The target is an allene oxide cyclase barrel-like domain-containing protein from Actinomycetes.

Target sequence: MSQHPSGLIIIGPLTEVTTELKLGDGVLGAPKVGDYGTYQDDLIDADEKKIGEVFGRAEGVYQRPSDGHLFSWYVEDITLPDGTATYEGPLDVTAAQSSVLLRFPIVGTGGRYEGLLGIREARVLNPKLYVDVRFVFFPEV

Starting minibinder: MKIEIIRNSKGYTFANVYLDDDDDGSSPFSFKIPNVYADPDDEDYLRDVVLDKFEKFYRRLRQ

Structure prediction before any mutation:
Amino acid sequence: MSQHPSGLIIIGPLTEVTTELKLGDGVLGAPKVGDYGTYQDDLIDADEKKIGEVFGRAEGVYQRPSDGHLFSWYVEDITLPDGTATYEGPLDVTAAQSSVLLRFPIVGTGGRYEGLLGIREARVLNPKLYVDVRFVFFPEV
Amino acid sequence: MKIEIIRNSKGYTFANVYLDDDDDGSSPFSFKIPNVYADPDDEDYLRDVVLDKFEKFYRRLRQ
């Protein structure tokens, strides 16, 4: 059917585990504007097999006056079995601490996903453990 | 739908888009606004850029 591209490309659900974390002057669990950190996460499938990784960095950039929510700017390089993707943009870190489902626009940067737009999903259970992790890529139109 | 546009002193500009039926535990859609569009005196233009980006992702995700 040529009118409707069928099927999203979906990787997940996965568990994402931080295996390396470097903080500058910041304190884990008490982020503030200006705090900077880098991290490396493993992407683990339902059979507990590592299938990919995320290398990222984050900086606190805005604390919203109305409710105190902290927003950080993230840059992530994502490696998956069949290719790579990237994200750059904001995240409401305060909302993330309540284990809400997070969604980020991503762009495929290599392999099967090169040039595709997509969405990265995750839910934070604690600062180093994420669940319901999915990477969704939209096929070319 | 509610759109919040945020600009901080470090030059980051981004948008939060909250959906009316957002009770499924998701956060807002949050994304970068490129600096080429980030003229502080043209809020209507920024809103249009945000809507275009949101429709690109939201419509395709639901298909």

All structures and binding effects here were computed from modelled interfaces, and none was measured.

The first mutant made two swaps in the binder, E4->R and S26->R. E4, on the first strand, had formed a salt bridge with target R64, while loop residue S26 had hydrogen-bonded to target R103. The pair was predicted to impair binding severely, and no reliable bound structure emerged. Both swaps put an arginine where the partner was already an arginine, so charge repulsion is a plausible cause. The starting design remained the template.

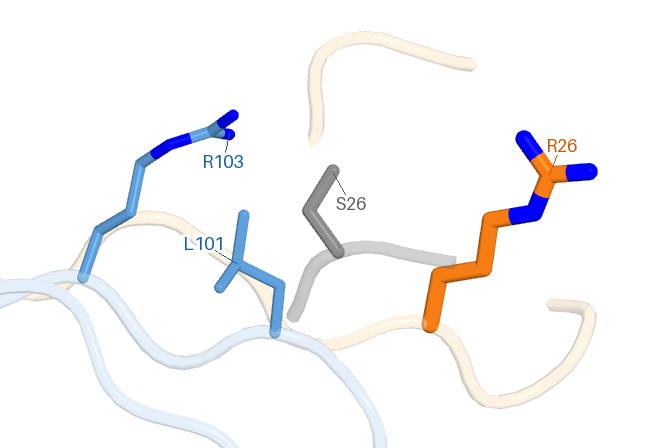
S26->R laid onto the starting pose near target L101 and R103, with the old side chain gray, the new one orange and target residues blue. These views use one predicted model apiece and draw its polar contacts as dashes; the discussion ignores those that don't recur across predictions.

Next came T13->V and P28->I. T13, on the second strand, had only grazed target W73, and P28, on the third, had no consistent partner. This mutant outperformed the template by a wide margin in silico and replaced it. V13 stayed peripheral, but I28 packed against target V100 and L102 and made backbone hydrogen bonds to L101 and R103, while binder S27 gave up its own to L101. Proline lacks an amide hydrogen, so removing it probably let the binder's strand pair better with the target's, though the two swaps were not tested apart.

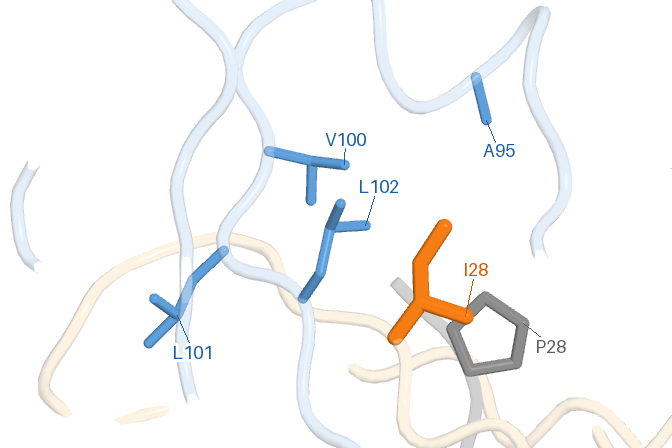
P28->I beside target A95, V100, L101 and L102.

N16->I and F29->W followed. N16, on the second strand, had brushed target F71, and F29, on the third, had lain against target R103, F104 and P105. Together they were predicted to boost binding, and both entered the template. I16 packed on target F71 and P90, W29 rested on R103 and I119, and binder S30 gained a hydrogen bond to the backbone of target P90. Isoleucine suits both a strand and a nonpolar patch, while tryptophan offers arginine a broad face, so either could have helped.

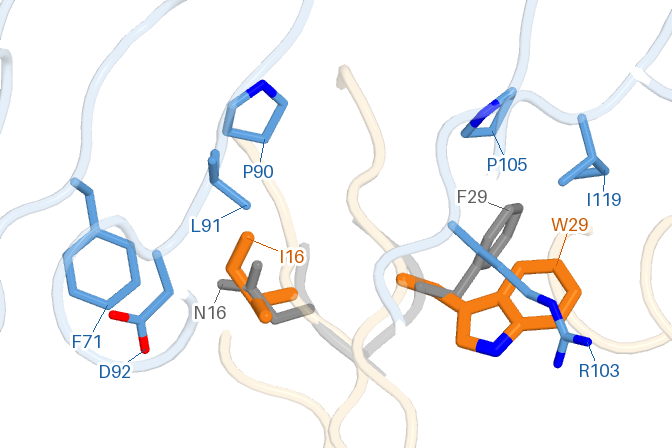
F29->W and N16->I among target F71, P90, L91, D92, R103, P105 and I119.

Another mutant introduced two tryptophans, Y18->W and R60->W. Y18, on the second strand, had hydrogen-bonded to target R64 and D92. R60, on the helix, had packed on target F138 and bonded to the backbone of P139. The mutant fell far short of the template in silico, with no trustworthy placement on the target. The bulky rings may have been unable to reproduce those polar contacts.

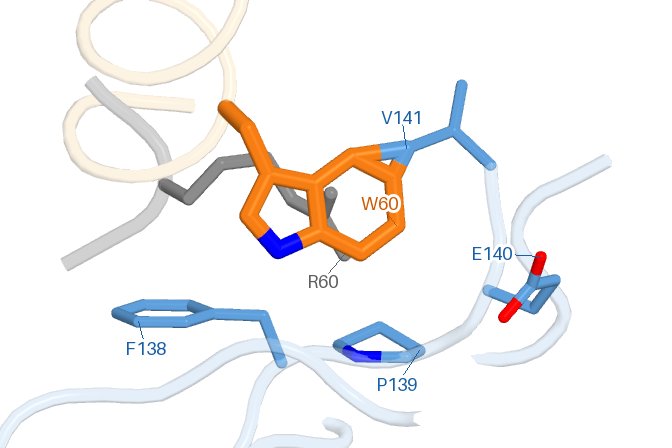
R60->W near target F138, P139, E140 and V141.

F14->L, Y18->F, K32->A and Q63->D were tried together. F14, on the second strand, had nestled among target V61, F71, W73 and P90, and Y18 had bonded to target R64 and D92. K32, on the third strand, had lain on target W73 and paired with E88, while terminal Q63 had touched target S6. The set was predicted to diminish binding sharply. L14 kept only target W73 and P90, F18 lacked the hydroxyl for hydrogen bonding, A32 lost the salt bridge, and D63 hardly reached the target. These losses probably added up.

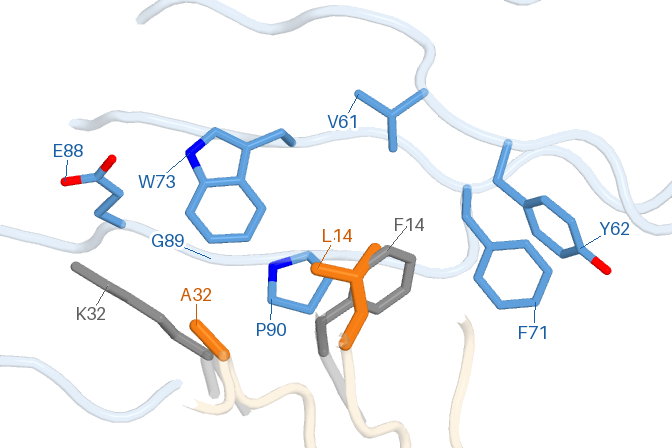
F14->L and K32->A with target V61, Y62, F71, W73, E88, G89 and P90.

Two charges came in with Y12->E and I28->K. Y12, on the second strand, had hydrogen-bonded to target E59 and packed on V61 and W73. I28 had touched target V100 and paired with the target's backbone. In silico, the mutant underperformed heavily. K28 preserved the strand pairing and packed on target V100 and L102, whereas E12 had no lasting contact. That makes position 12 the likelier culprit, since glutamate removed a ring and brought a negative charge toward target E59.

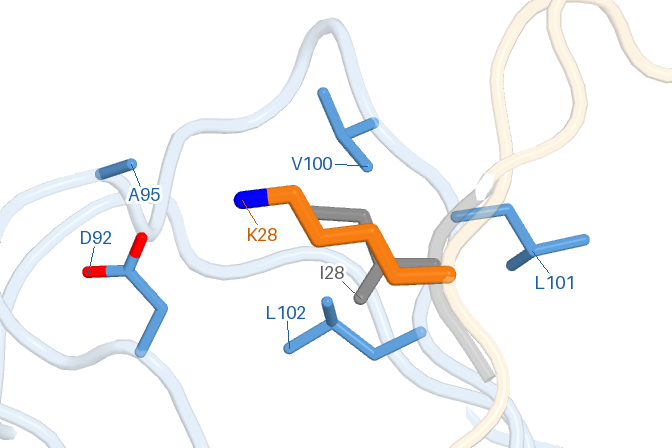
I28->K near target D92, A95, V100, L101 and L102.

The next pair was S26->D and L61->A. S26 now only skimmed target V100 and L101, while L61, on the helix, packed on target R103 and V136. These swaps were predicted to impair binding. D26 remained as peripheral as the serine, and A61 made only glancing contact with target L8, I119 and F138. Alanine was probably too short to fill the space between the helix and the target.

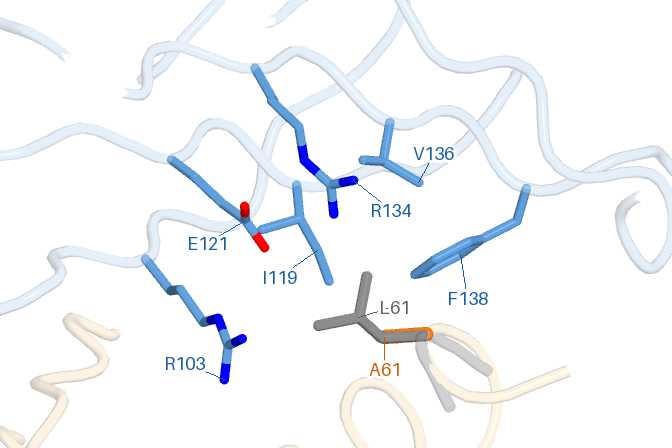
L61->A with target R103, I119, E121, R134, V136 and F138.

F14->Y and F31->H altered two rings. F14 had sat in the cluster of target V61, F71, W73 and P90, and F31, on the third strand, had packed on target P105. Predicted binding diminished drastically, and the complex could not be modelled with confidence. Both swaps brought polar atoms to nonpolar contacts, where shedding water may have cost more than it returned.

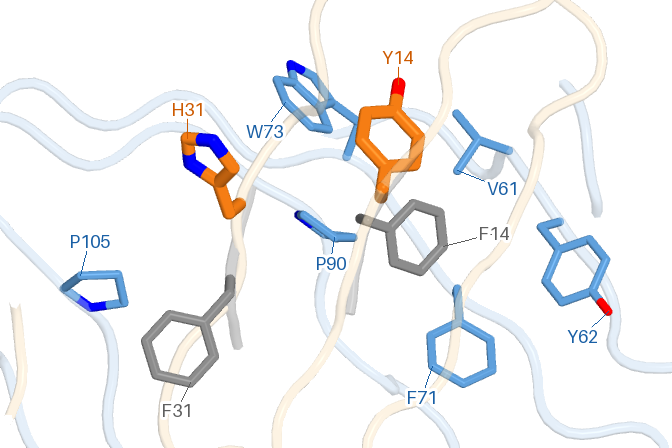
F14->Y and F31->H with target V61, Y62, F71, W73, P90 and P105.

I28->H was combined with F57->L. I28 had supplied strand pairing and contact with target V100, while F57, on the helix, had covered target P105, L117, I119 and F138. Predicted binding was essentially unchanged, and the template stayed as it was. H28 retained both the backbone bonds and the V100 contact, and L57 kept every target partner except L117. This suggests that the backbone matters more than the exact side chain at 28, and that 57 need not be aromatic.

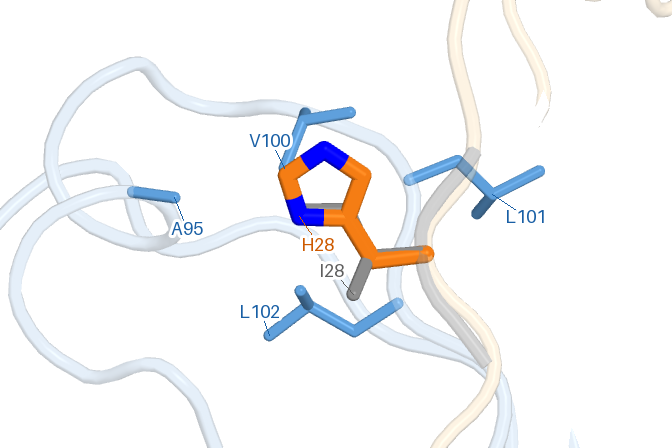
I28->H beside target A95, V100, L101 and L102.

A broader mutant carried I6->V, I28->W, F31->M and K32->H. I6, on the first strand, had packed on target Y62 and F71. I28 had paired with target L101 and R103, F31 had touched target P105, and K32 had met target W73 and E88. The combination was predicted to impair binding greatly. V6 no longer reached target F71, M31 made only faint contacts, and H32 lost the salt bridge. W28 packed on target D92 without the backbone bonds, perhaps because its bulk disturbed the strand pairing. Any of these could have contributed.

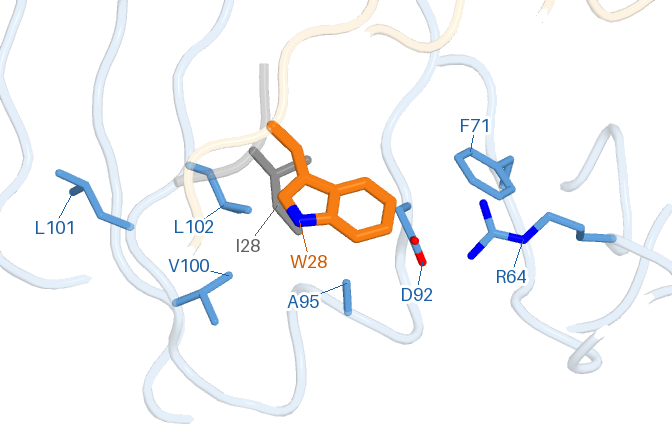
I28->W among target R64, F71, D92, A95, V100, L101 and L102.

Then came I6->N and Q63->L. I6 had spanned target Y62 and F71, and Q63 had rested on target S6. This mutant underperformed the template in silico. L63 kept the same partner, while N6 gained a hydrogen bond to target Y62 but lost F71. The new bond apparently did not make up for the nonpolar packing.

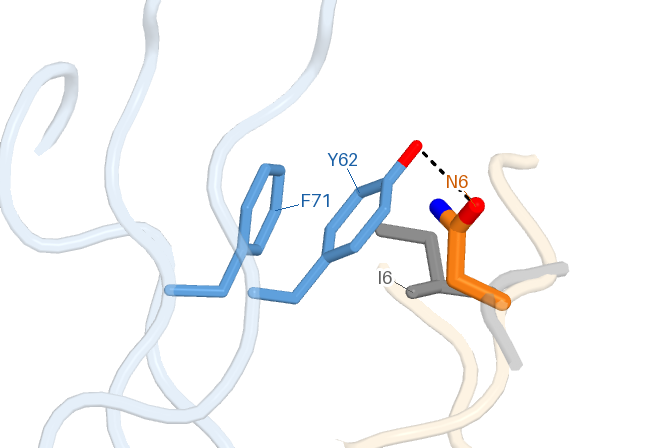
I6->N next to target Y62 and F71.

N8->S, S27->V, F57->L and R62->K were spread across the binder. N8, on the first strand, had bonded to the backbone of target V61 and packed on Y62, and S27, on the third, had touched target L101. On the helix, F57 had covered target P105, L117, I119 and F138, while R62 had no regular partner. The mutant was predicted to improve binding, and all four swaps joined the template. V27 packed on target L101 and R103, and binder K10, D24 and S26 gained packing too. Valine's liking for strands may have helped, but the contacts do not fully explain the gain: S8 lost the hydrogen bond, L57 lost target L117, and K62 sat near the like charge of target R103.

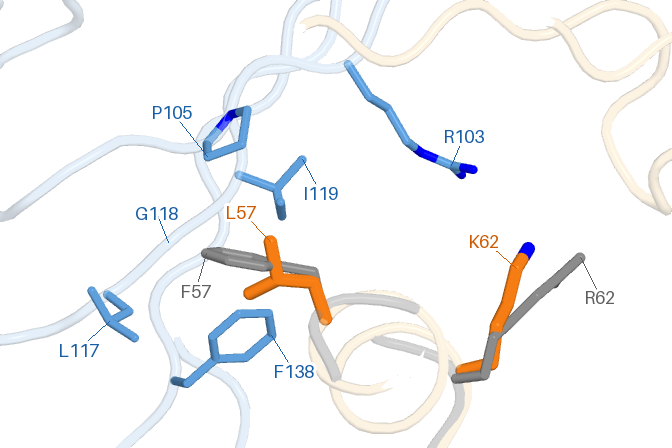
F57->L and R62->K with target R103, P105, L117, G118, I119 and F138.

The new template received E4->P and F14->A. E4 had still paired with target R64, and F14 with target V61, F71, W73 and P90. A steep drop in binding was predicted, with no dependable bound structure. Proline removed a charge and may have disrupted the first strand, while alanine probably left a hollow where the ring had been.

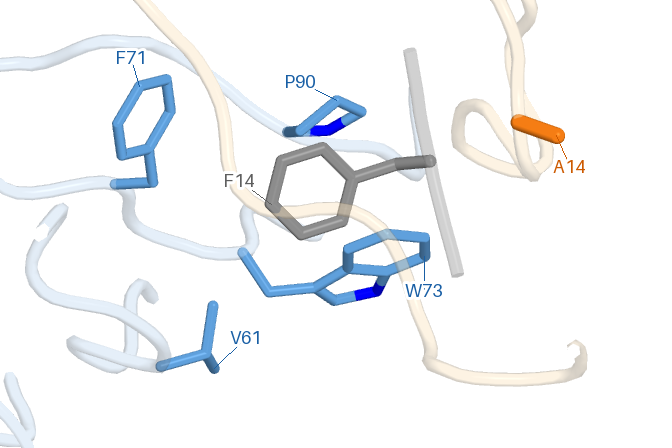
F14->A laid onto the template's pose, with target V61, F71, W73 and P90.

I6->R and I28->T replaced two isoleucines. I6 had contacted target Y62 and F71, and I28 now packed on target A95, V100 and L102. The swaps were predicted to diminish binding. R6 hydrogen-bonded to target Y62 but missed F71, as N6 had. T28 kept the backbone bonds but packed only on target V100. Reduced nonpolar contact is a reasonable explanation, although H28 had managed with similarly little, which points more toward position 6.

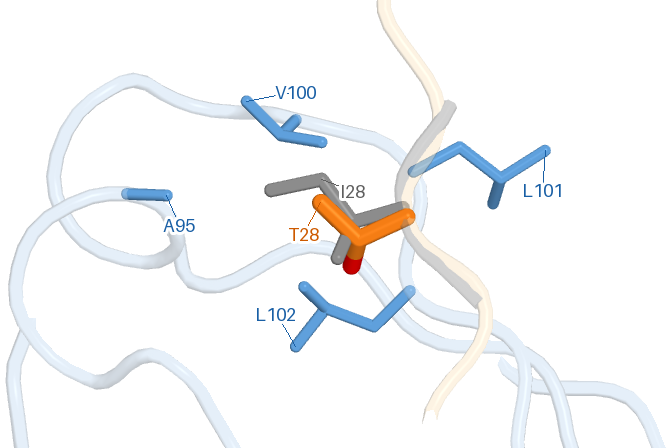
I28->T beside target A95, V100, L101 and L102.

A15->T and Q63->G changed two lightly engaged residues. A15, on the second strand, had just brushed target P90, and Q63 had grazed target H4 and S6. The mutant did far worse than the template in silico and could not be placed reliably. Such faint contacts do not explain the result, and an effect on the binder's own fold is only a guess.

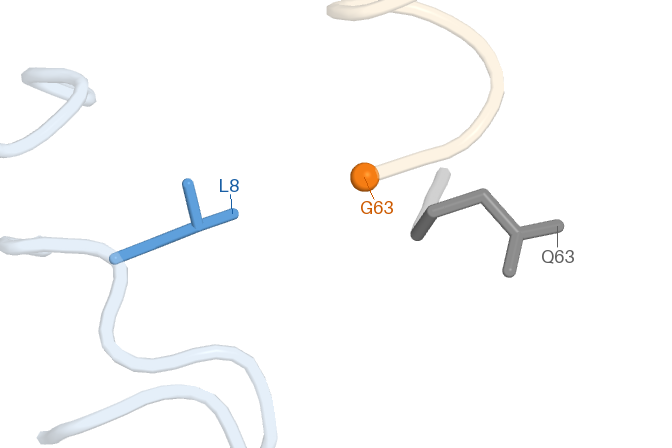
Q63->G laid onto the template's pose near target L8.

I6->A was paired with V13->L. I6 had packed on target Y62 and F71, while V13 had been at the fringe of target W73. Binding was predicted to suffer badly. A6 touched only target Y62, and L13 had no stable contact. Binder S8, K10 and Y12 also lost packing, while S8 and S9 picked up target V61. Shortening residue 6 may have let this edge of the binder shift, though L13 could share the blame.

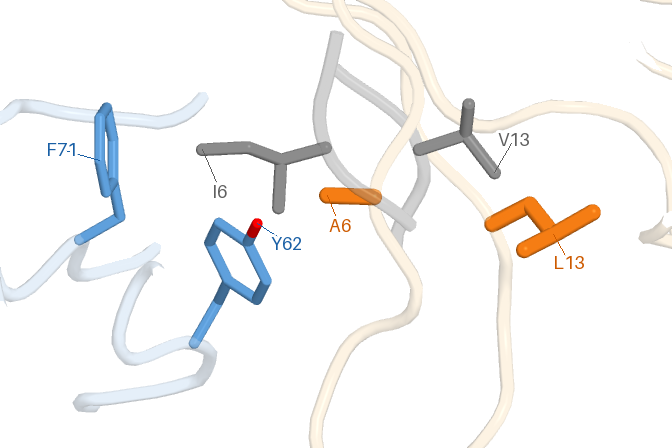
I6->A and V13->L with target Y62 and F71.

The best design overall carried N8->S, T13->V, N16->I, S27->V, P28->I, F29->W, F57->L and R62->K. It far outperformed the starting design in silico, with a confidently modelled interface.

Final sequence: MKIEIIRSSKGYVFAIVYLDDDDDGSVIWSFKIPNVYADPDDEDYLRDVVLDKFEKLYRRLKQ

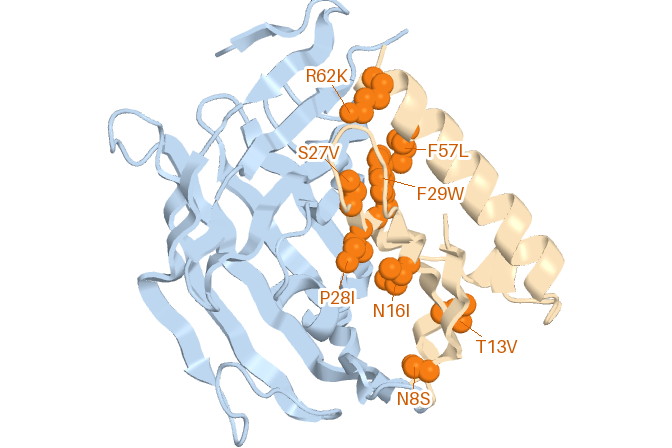
The final complex, with the target pale blue, the binder pale orange and the side chains that differ from the start as orange spheres.

For this target, the predictions favor a binder strand that pairs with the backbone of target L101 and R103, with isoleucine at binder position 28, histidine as a tolerated alternative, and no proline there. Around it, the favored design has V27 and W29 against target R103, and F31 on target P105.

They also favor nonpolar cover for target V61, Y62, F71, W73 and P90, supplied by binder I6, Y12, F14 and I16. Every mutant that changed I6 or F14 was predicted to bind worse, though each carried other swaps too. On the helix, leucine-sized side chains at binder 57 and 61 suit the surface around target I119, V136 and F138.

The favored polar contacts join binder E4 to target R64, K10 and Y12 to target E59, Y18 to target R64 and D92, D24 to target R103, K32 to target E88, and R60 to the backbone of target P139. The predictions argue against reversing those charges, dropping the Y18 hydroxyl, shrinking the nonpolar anchors or making them polar, and adding tryptophan's bulk at binder positions 18, 28 or 60.